# Reading the interface of a minibinder for an Lcl C-terminal domain protein

The starting design is an 89-residue minibinder that lays its first helix across a loop-rich face of its target, a bacterial Lcl C-terminal domain-containing protein.

Target sequence: MKKTLTTLALVLASSSVWAEQQCLDSLTPTASNARFSYSELGTVTDKQTGLTWMRCAVGQQWNQDQDRCEGEAQLENWQSALQTAQAVDDENANHALFNFAGKRGWRMANIKELVSLTEAACHSPSLNARAWGSAYAVELGNLAAYIWSNTPSTQGASALSFDSANGEVYHHAQTQGLSVLLVTEQ

Starting binder: QSSEKEILEFLAKRHLRSSFKPFEDIILSSGGDDKPPEKEFEQYIEDSASNLGEVNPEVADLYKEFVKNIFSESKDFKEFYRKLKEFVQ

Backbone model:
């Protein structure tokens, strides 16, 4: 009697799925590198609006040596996102992002502020790639690409979110877990 | 000319990428195998293009043409989803 023992070697190839930004050269850029001032501390200042943004989503960690964000975004429902943004600037809450980059006044953005970041010539993401590529260049359909705004929707129990991959506004159910991006006027 | 065509196609595909999750949700809720009546699906397409149509009607028309053509060429929702995904990647 022959028993053939077939050893199935399961090779688990784990690869990071990083979406590469796609741009059309015949479109005029609206969020080029010249518009922004980049900080080694994980912020970027938009010279057009005077606003300063975190480069990472809440839940990620800024890696100064590699000039990028690491880890996974903490996807939060709308109420939790608002509470997190309040806690970040509350010295009594002891949030890890308190006084991030030596700045105060960190908050959620309204939908108009988020839309202002759109890079109209690109997708994956439809944002400045140096500022936000490591946070928001995610695969098609990944909910981490959607960023909560503090703007309520007129549609039921919804609020507005920004699709950073494609530069569009969505109405999401307030129970949906999405990314949180913080902005300051300082 | 050809650069105008490239711009319209890029923008229409980008909007199709933003619509991908809503289509995926419809497909999953249907069980994935059957296609709805074409008239009812056309209403989903029209609704998904309505805001775009107010701002950029040429892009909205091309977007709807892409989706309708892929839908008509697909025998079921599984094939439609696969073709959509390949088209926008």
């Amino acid at each position: 009697m022959k028993k053939t023992l077939t050893t199935l070697a399961l090779v688990l190839a784990s690869s990071s799925v990083w979406a590469e930004q796609q741009c059309l050269d015949s479109l005029t850029p609206t969020a080029s590198n010249a518009r922004f001032s980049y900080s080694e501390l994980g912020t970027v200042t938009d010279k057009q609006t005077g606003l300063t943004w975190m480069r990472c989503a809440v839940g990620q960690q800024w890696n100064q040596d590699q000039d990028r964000c690491e880890g996974e975004a903490q996807l939060e429902n709308w109420q939790s996102a608002l509470q997190t943004a309040q806690a970040v600037d509350d010295e009594n809450a002891n949030h890890a992002l308190f006084n991030f980059a030596g700045k105060r006044g960190w908050r959620m953005a309204n939908i108009k502020e988020l839309v202002s970041l759109t890079e109209a010539a690109c997708h994956s993401p439809s944002l400045n790639a140096r500022a936000w590529g490591s946070a928001y260049a995610v695969e098609l359909g990944n909910l981490a690409a959607y960023i909560w705004s503090n703007t309520p929707s007129t549609q039921g129990a919804s609020a507005l979110s920004f699709d950073s991959a494609n530069g569009e506004v969505y109405h999401h159910a307030q129970t949906q877990g999405l990314s949180v991006l913080l902005v300051t006027e300082q | 000319q050809s650069s105008e065509k490239e711009i319209l196609e890029f923008l229409a595909k980008r909007h199709l990428r933003s619509s991908f999750k809503p289509f995926e949700d419809i497909i999953l809720s249907s069980g994935g195998d059957d296609k709805p009546p074409e008239k009812e699906f056309e209403q989903y397409i029209e609704d998904s293009a309505s805001n775009l149509g107010e701002v950029n009607p040429e892009v909205a028309d091309l977007y709807k043409e892409f989706v309708k053509n892929i839908f008509s060429e697909s025998k079921d929702f599984k094939e439609f989803y696969r073709k959509l995904k390949e088209f926008v990647q």

Along that helix, Ile7 and Phe10 rest against a patch around the target's Leu24 and Leu27. Arg14 and Arg17 hydrogen-bond to the target loop spanning Ala120 to Ser124. His15 and Ser18 both hydrogen-bond to the target's Glu168, and Phe20 leans on its Leu140.

Every structure and binding effect here is computed, not measured. Each candidate carries substitutions in the binder and is compared with the incumbent, the best design so far.

## 1. What happens with histidine in place of Phe10 and glycine in place of Ser18?

Result: Predicted binding is sharply reduced. Phe10 packs against the target's Cys23, Leu24, Leu27 and Ala121 to His123. The more polar His10 hydrogen-bonds to the backbone there but packs only on Leu24 and Cys122. Gly18 loses the hydrogen bond to target Glu168, barely makes contact and may loosen the helix. Either substitution could be responsible.

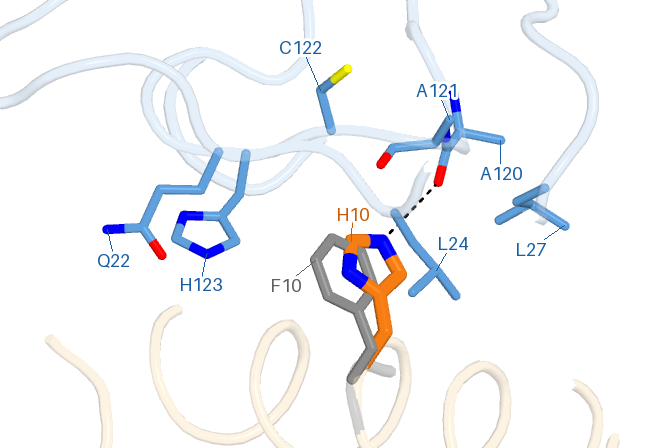
Histidine in place of Phe10 near target Leu24, Leu27 and Cys122, with the old side chain gray, the new one orange and the target's residues blue. Throughout, dashed lines are the polar contacts of just the one model drawn; the description keeps to bonds found in a majority of the models.

## 2. How do alanine in place of Phe10 and tyrosine in place of Arg17 fare?

Result: The calculation strongly disfavors the pair and finds no reliable binding mode. Alanine probably leaves the space of the Phe10 ring empty, while tyrosine may be unable to reproduce the hydrogen bonds from Arg17 to target His123 and Ser124.

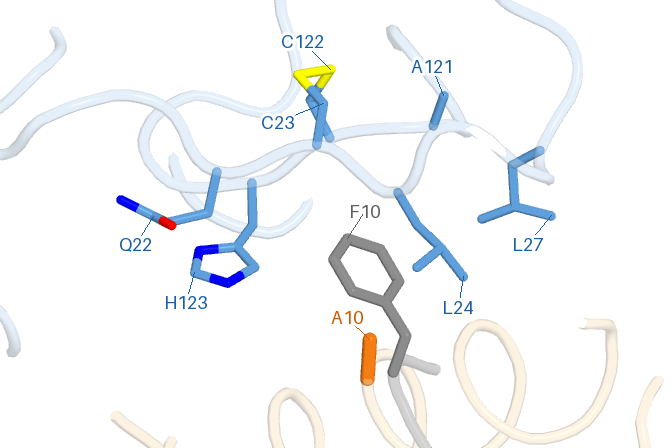
Alanine in place of Phe10, laid onto the incumbent's pose near target Leu24, Leu27 and His123.

## 3. What does lysine in place of Arg17 do?

Result: Predicted binding falls steeply, and the binder's placement becomes uncertain. The positive charge is preserved, so what matters is probably arginine's reach and its flat guanidinium group, which can donate hydrogen bonds in several directions at the target's His123 and Ser124.

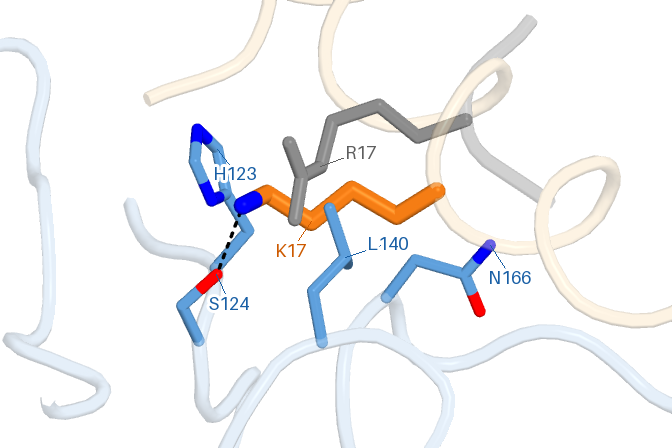
Lysine in place of Arg17, with target His123, Ser124, Leu140 and Asn166.

## 4. What about isoleucine in place of Phe10 and leucine in place of Arg17?

Result: This candidate is heavily disfavored by the calculation, with no dependable pose. Isoleucine is hydrophobic but lacks the broad face of a ring, and leucine's side chain cannot hydrogen-bond. Both losses may contribute.

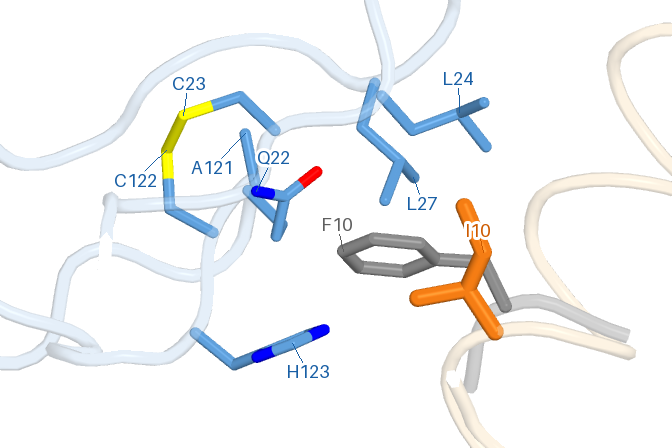
Isoleucine in place of Phe10, laid onto the incumbent's pose near target Leu24, Leu27 and Cys122.

## 5. How do isoleucine in place of Arg17 and methionine in place of Phe20 compare?

Result: Predicted binding is reduced. Ile17 packs on the target's His123, Leu140 and Asn166 but forms neither of arginine's hydrogen bonds, and Met20 only grazes Leu140. Elsewhere, the binder's Arg14 trades its bond to target Cys122 for one to Asn166, and Ser18 loses its packing. New contacts from binder Lys21 and Val88 apparently do not compensate.

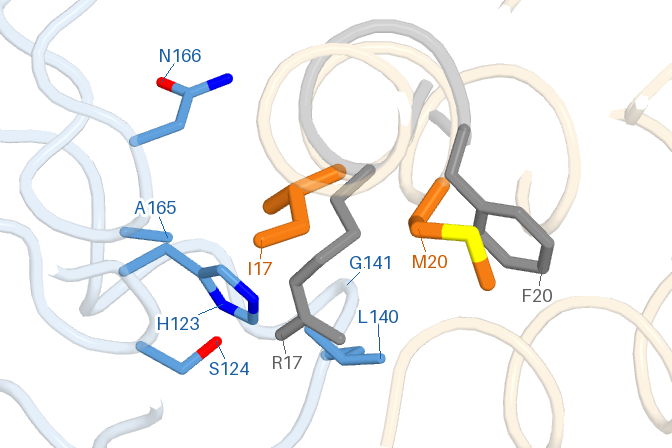
Isoleucine in place of Arg17 and methionine in place of Phe20, with target His123, Ser124 and Leu140.

## 6. What follows from isoleucine in place of Pro22?

Result: Predicted binding is essentially unchanged. Pro22 has no steady target contact in the incumbent, while Ile22 packs on the target's Tyr170. An added contact need not bring a gain, and the substitution is not kept.

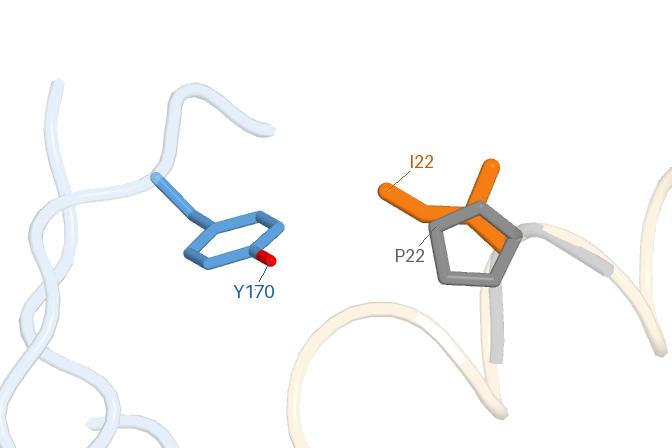
Isoleucine in place of Pro22, beside target Tyr170.

## 7. What happens with tryptophan in place of Leu11 and lysine in place of Ser18?

Result: The calculation strongly disfavors this candidate and cannot place it with confidence. Leu11 only brushes the target's Leu27, while Ser18 sits against its Asn166 and Glu168. Both replacements are larger, so either may crowd the interface, even though lysine's charge complements glutamate.

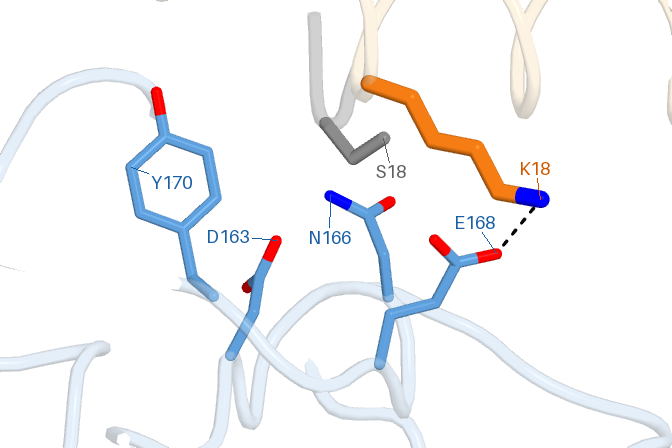
Lysine in place of Ser18, with target Asp163, Asn166 and Glu168.

## 8. What does histidine in place of Asn56 do?

Result: The calculation shows no real preference. Neither residue makes steady contact with the target from this binder loop, and the incumbent stays.

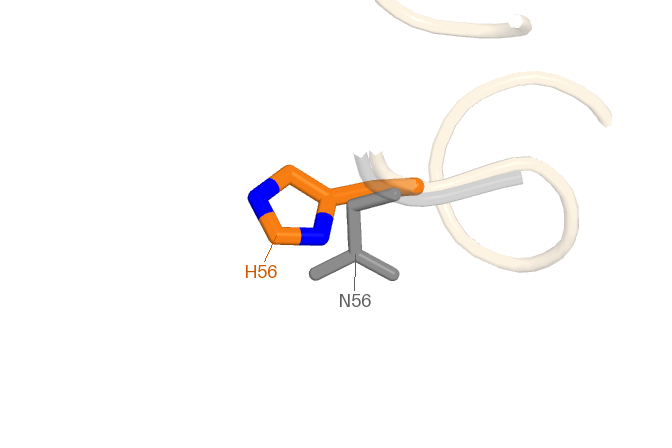
Histidine in place of Asn56, with no target residue close enough to draw.

## 9. How does glutamate in place of Lys5 fare?

Result: Predicted binding stays about level. Position 5 belongs to the binding helix, but neither side chain engages the target, which probably explains why reversing the charge matters so little.

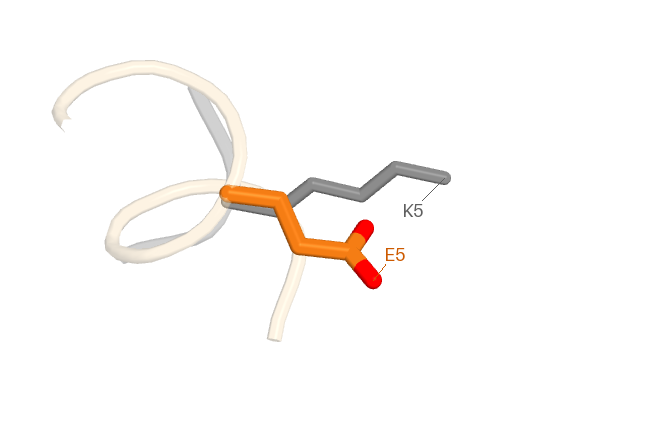
Glutamate in place of Lys5, with no target residue within drawing range.

## 10. What about lysine in place of both Gln43 and Ser50?

Result: Predicted binding hardly moves. These positions on the binder's second helix have no steady target contact before or after gaining positive charge. The starting design remains the incumbent.

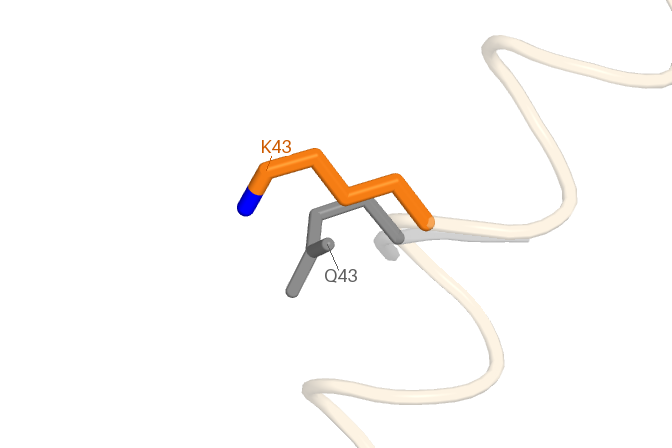
Lysine in place of Gln43, with no target residue near enough to show.

## 11. What follows from tyrosine in place of Phe20 and serine in place of Asp34?

Result: Predicted binding is greatly reduced. Tyr20 gives up phenylalanine's packing on the target's Leu140 and just skims Gly141. The added hydroxyl may suit this hydrophobic contact poorly. Position 34, in a binder loop, has no steady contact either way, although an indirect effect cannot be excluded.

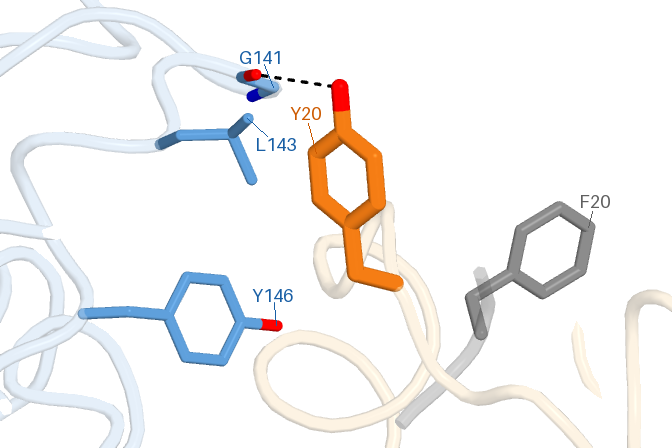
Tyrosine in place of Phe20 near target Gly141, Leu143 and Tyr146, with the old binder laid onto the new pose.

## 12. How do leucine in place of Phe10 and glutamate in place of Lys85 compare?

Result: The pair is strongly disfavored by the calculation, and no convincing pose emerges. Leucine may cover too little of the patch that Phe10 spans. Lys85, on the fourth helix, only lightly touches the target's Leu140, but its charge reversal could also contribute.

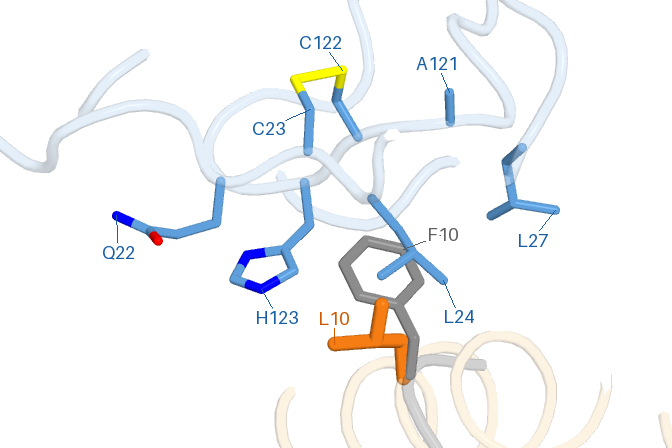
Leucine in place of Phe10, laid onto the incumbent's pose near target Leu24, Leu27 and Ala121.

## 13. What happens with glutamate in place of Asn69 and leucine in place of Tyr81?

Result: Predicted binding is improved, and this candidate becomes the incumbent. Neither position, on the third and fourth helices respectively, contacts the target steadily before or after. However, the binder's Phe20 now also packs on target Gly141, and its Lys85 on Leu140. The helices may settle differently, but the contacts do not reveal which substitution helps.

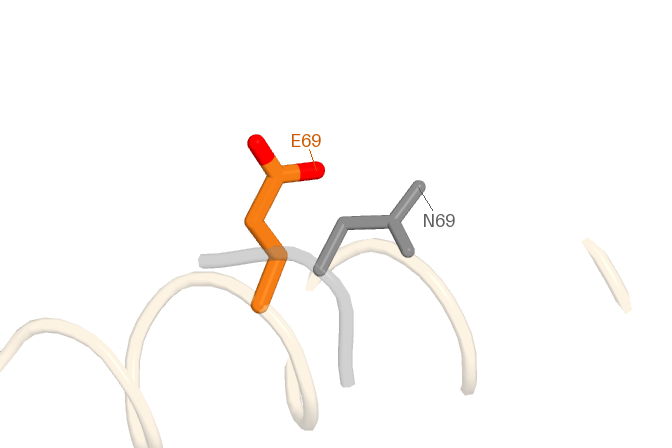
Glutamate in place of Asn69, with no target residue close enough to draw.

## 14. What does alanine in place of Ser18 do?

Result: The calculation favors it, so Ala18 joins Glu69 and Leu81 in the incumbent. Alanine loses serine's hydrogen bond to the target's Glu168 but still packs on Asn166 and Glu168. A snug methyl group and alanine's strong helix preference plausibly outweigh that bond.

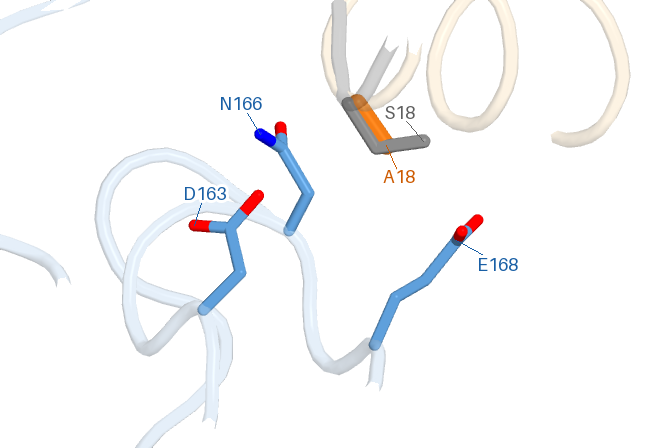
Alanine in place of Ser18, with target Asp163, Asn166 and Glu168.

## 15. How does isoleucine in place of Ala18 fare?

Result: Predicted binding drops sharply, and Ala18 stays. Ile18 packs on the same target residues, Asn166 and Glu168, but two neighboring hydrogen bonds vanish: binder Arg14 to target Cys122, and binder His15 to target Glu168. The bulkier, branched side chain probably pushes the helix out of position.

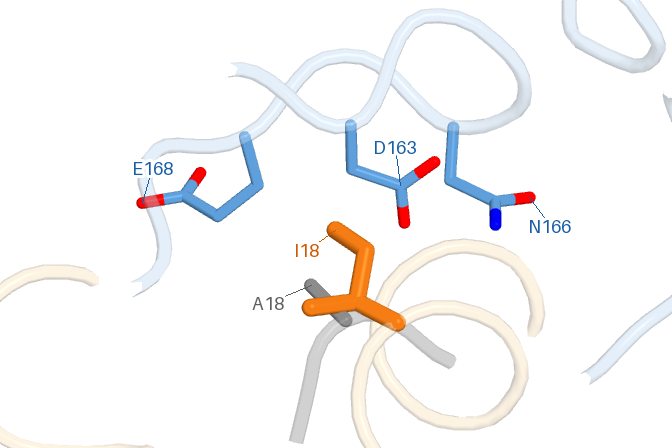
Isoleucine in place of Ala18, with target Asp163, Asn166 and Glu168.

## 16. What about leucine in place of Ile7 and lysine in place of Arg14?

Result: Predicted binding is about the same, and the incumbent stands. Leu7 keeps the target's Leu24 and Leu27 but loses Ser26. Lys14 preserves the hydrogen bonds to the target backbone at Ala120 and Cys122, and adds others to the Glu119 backbone and Ser126. Binder Lys21 also reaches target Tyr170. Lysine seems able to stand in for arginine here, unlike at position 17.

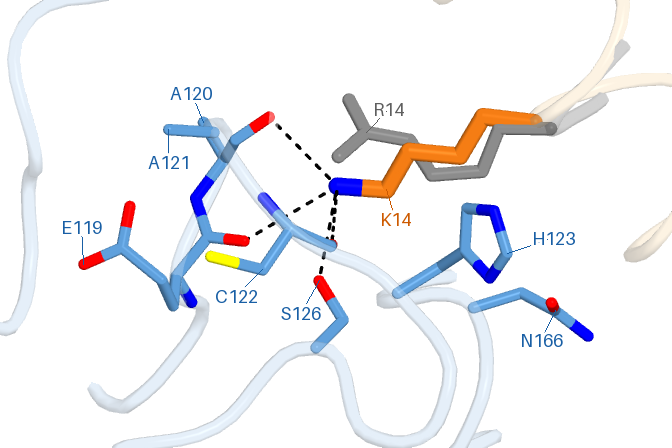
Lysine in place of Arg14, with target Glu119, Ala120, Cys122 and Ser126.

## What this target wants from a binder

The best design is candidate 14, which carries Ala18, Glu69 and Leu81. It is favored over the start, and its interface is modelled with confidence.

Final binder: QSSEKEILEFLAKRHLRASFKPFEDIILSSGGDDKPPEKEFEQYIEDSASNLGEVNPEVADLYKEFVKEIFSESKDFKEFLRKLKEFVQ

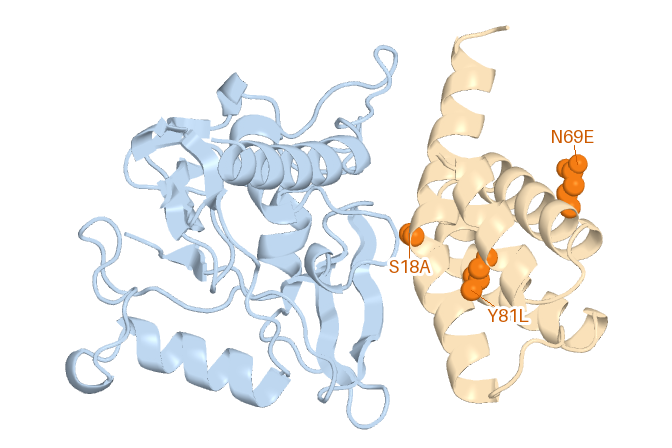
The whole final complex, with the target pale blue, the binder pale orange and side chains that differ from the start as orange spheres.

The predictions favor a helix that pairs hydrophobic packing with well-placed hydrogen bonds. They favor phenylalanine at binder position 10, against the target's Leu24 and Leu27, and at position 20, against its Leu140 and Gly141, although neither was replaced alone. Position 17 appears to need arginine for the target's His123 and Ser124. Position 14 accepts arginine or lysine as a donor to the target backbone, and position 7 isoleucine or leucine, at least when the two change together.

Position 18 does best with alanine, whose small size leaves the binder's His15 bonded to target Glu168. At the edge of the final interface, the binder's Lys21, Pro22 and Asp25 meet the target's Leu143, Tyr146 and Tyr170, while Lys85 rests on Leu140.

The calculations argue against bulk at position 18, against replacing Arg17 even with lysine, and against giving up either phenylalanine. Most substitutions confined to positions away from the target change little, but the Glu69 and Leu81 pair suggests that the supporting helices can improve predicted binding too.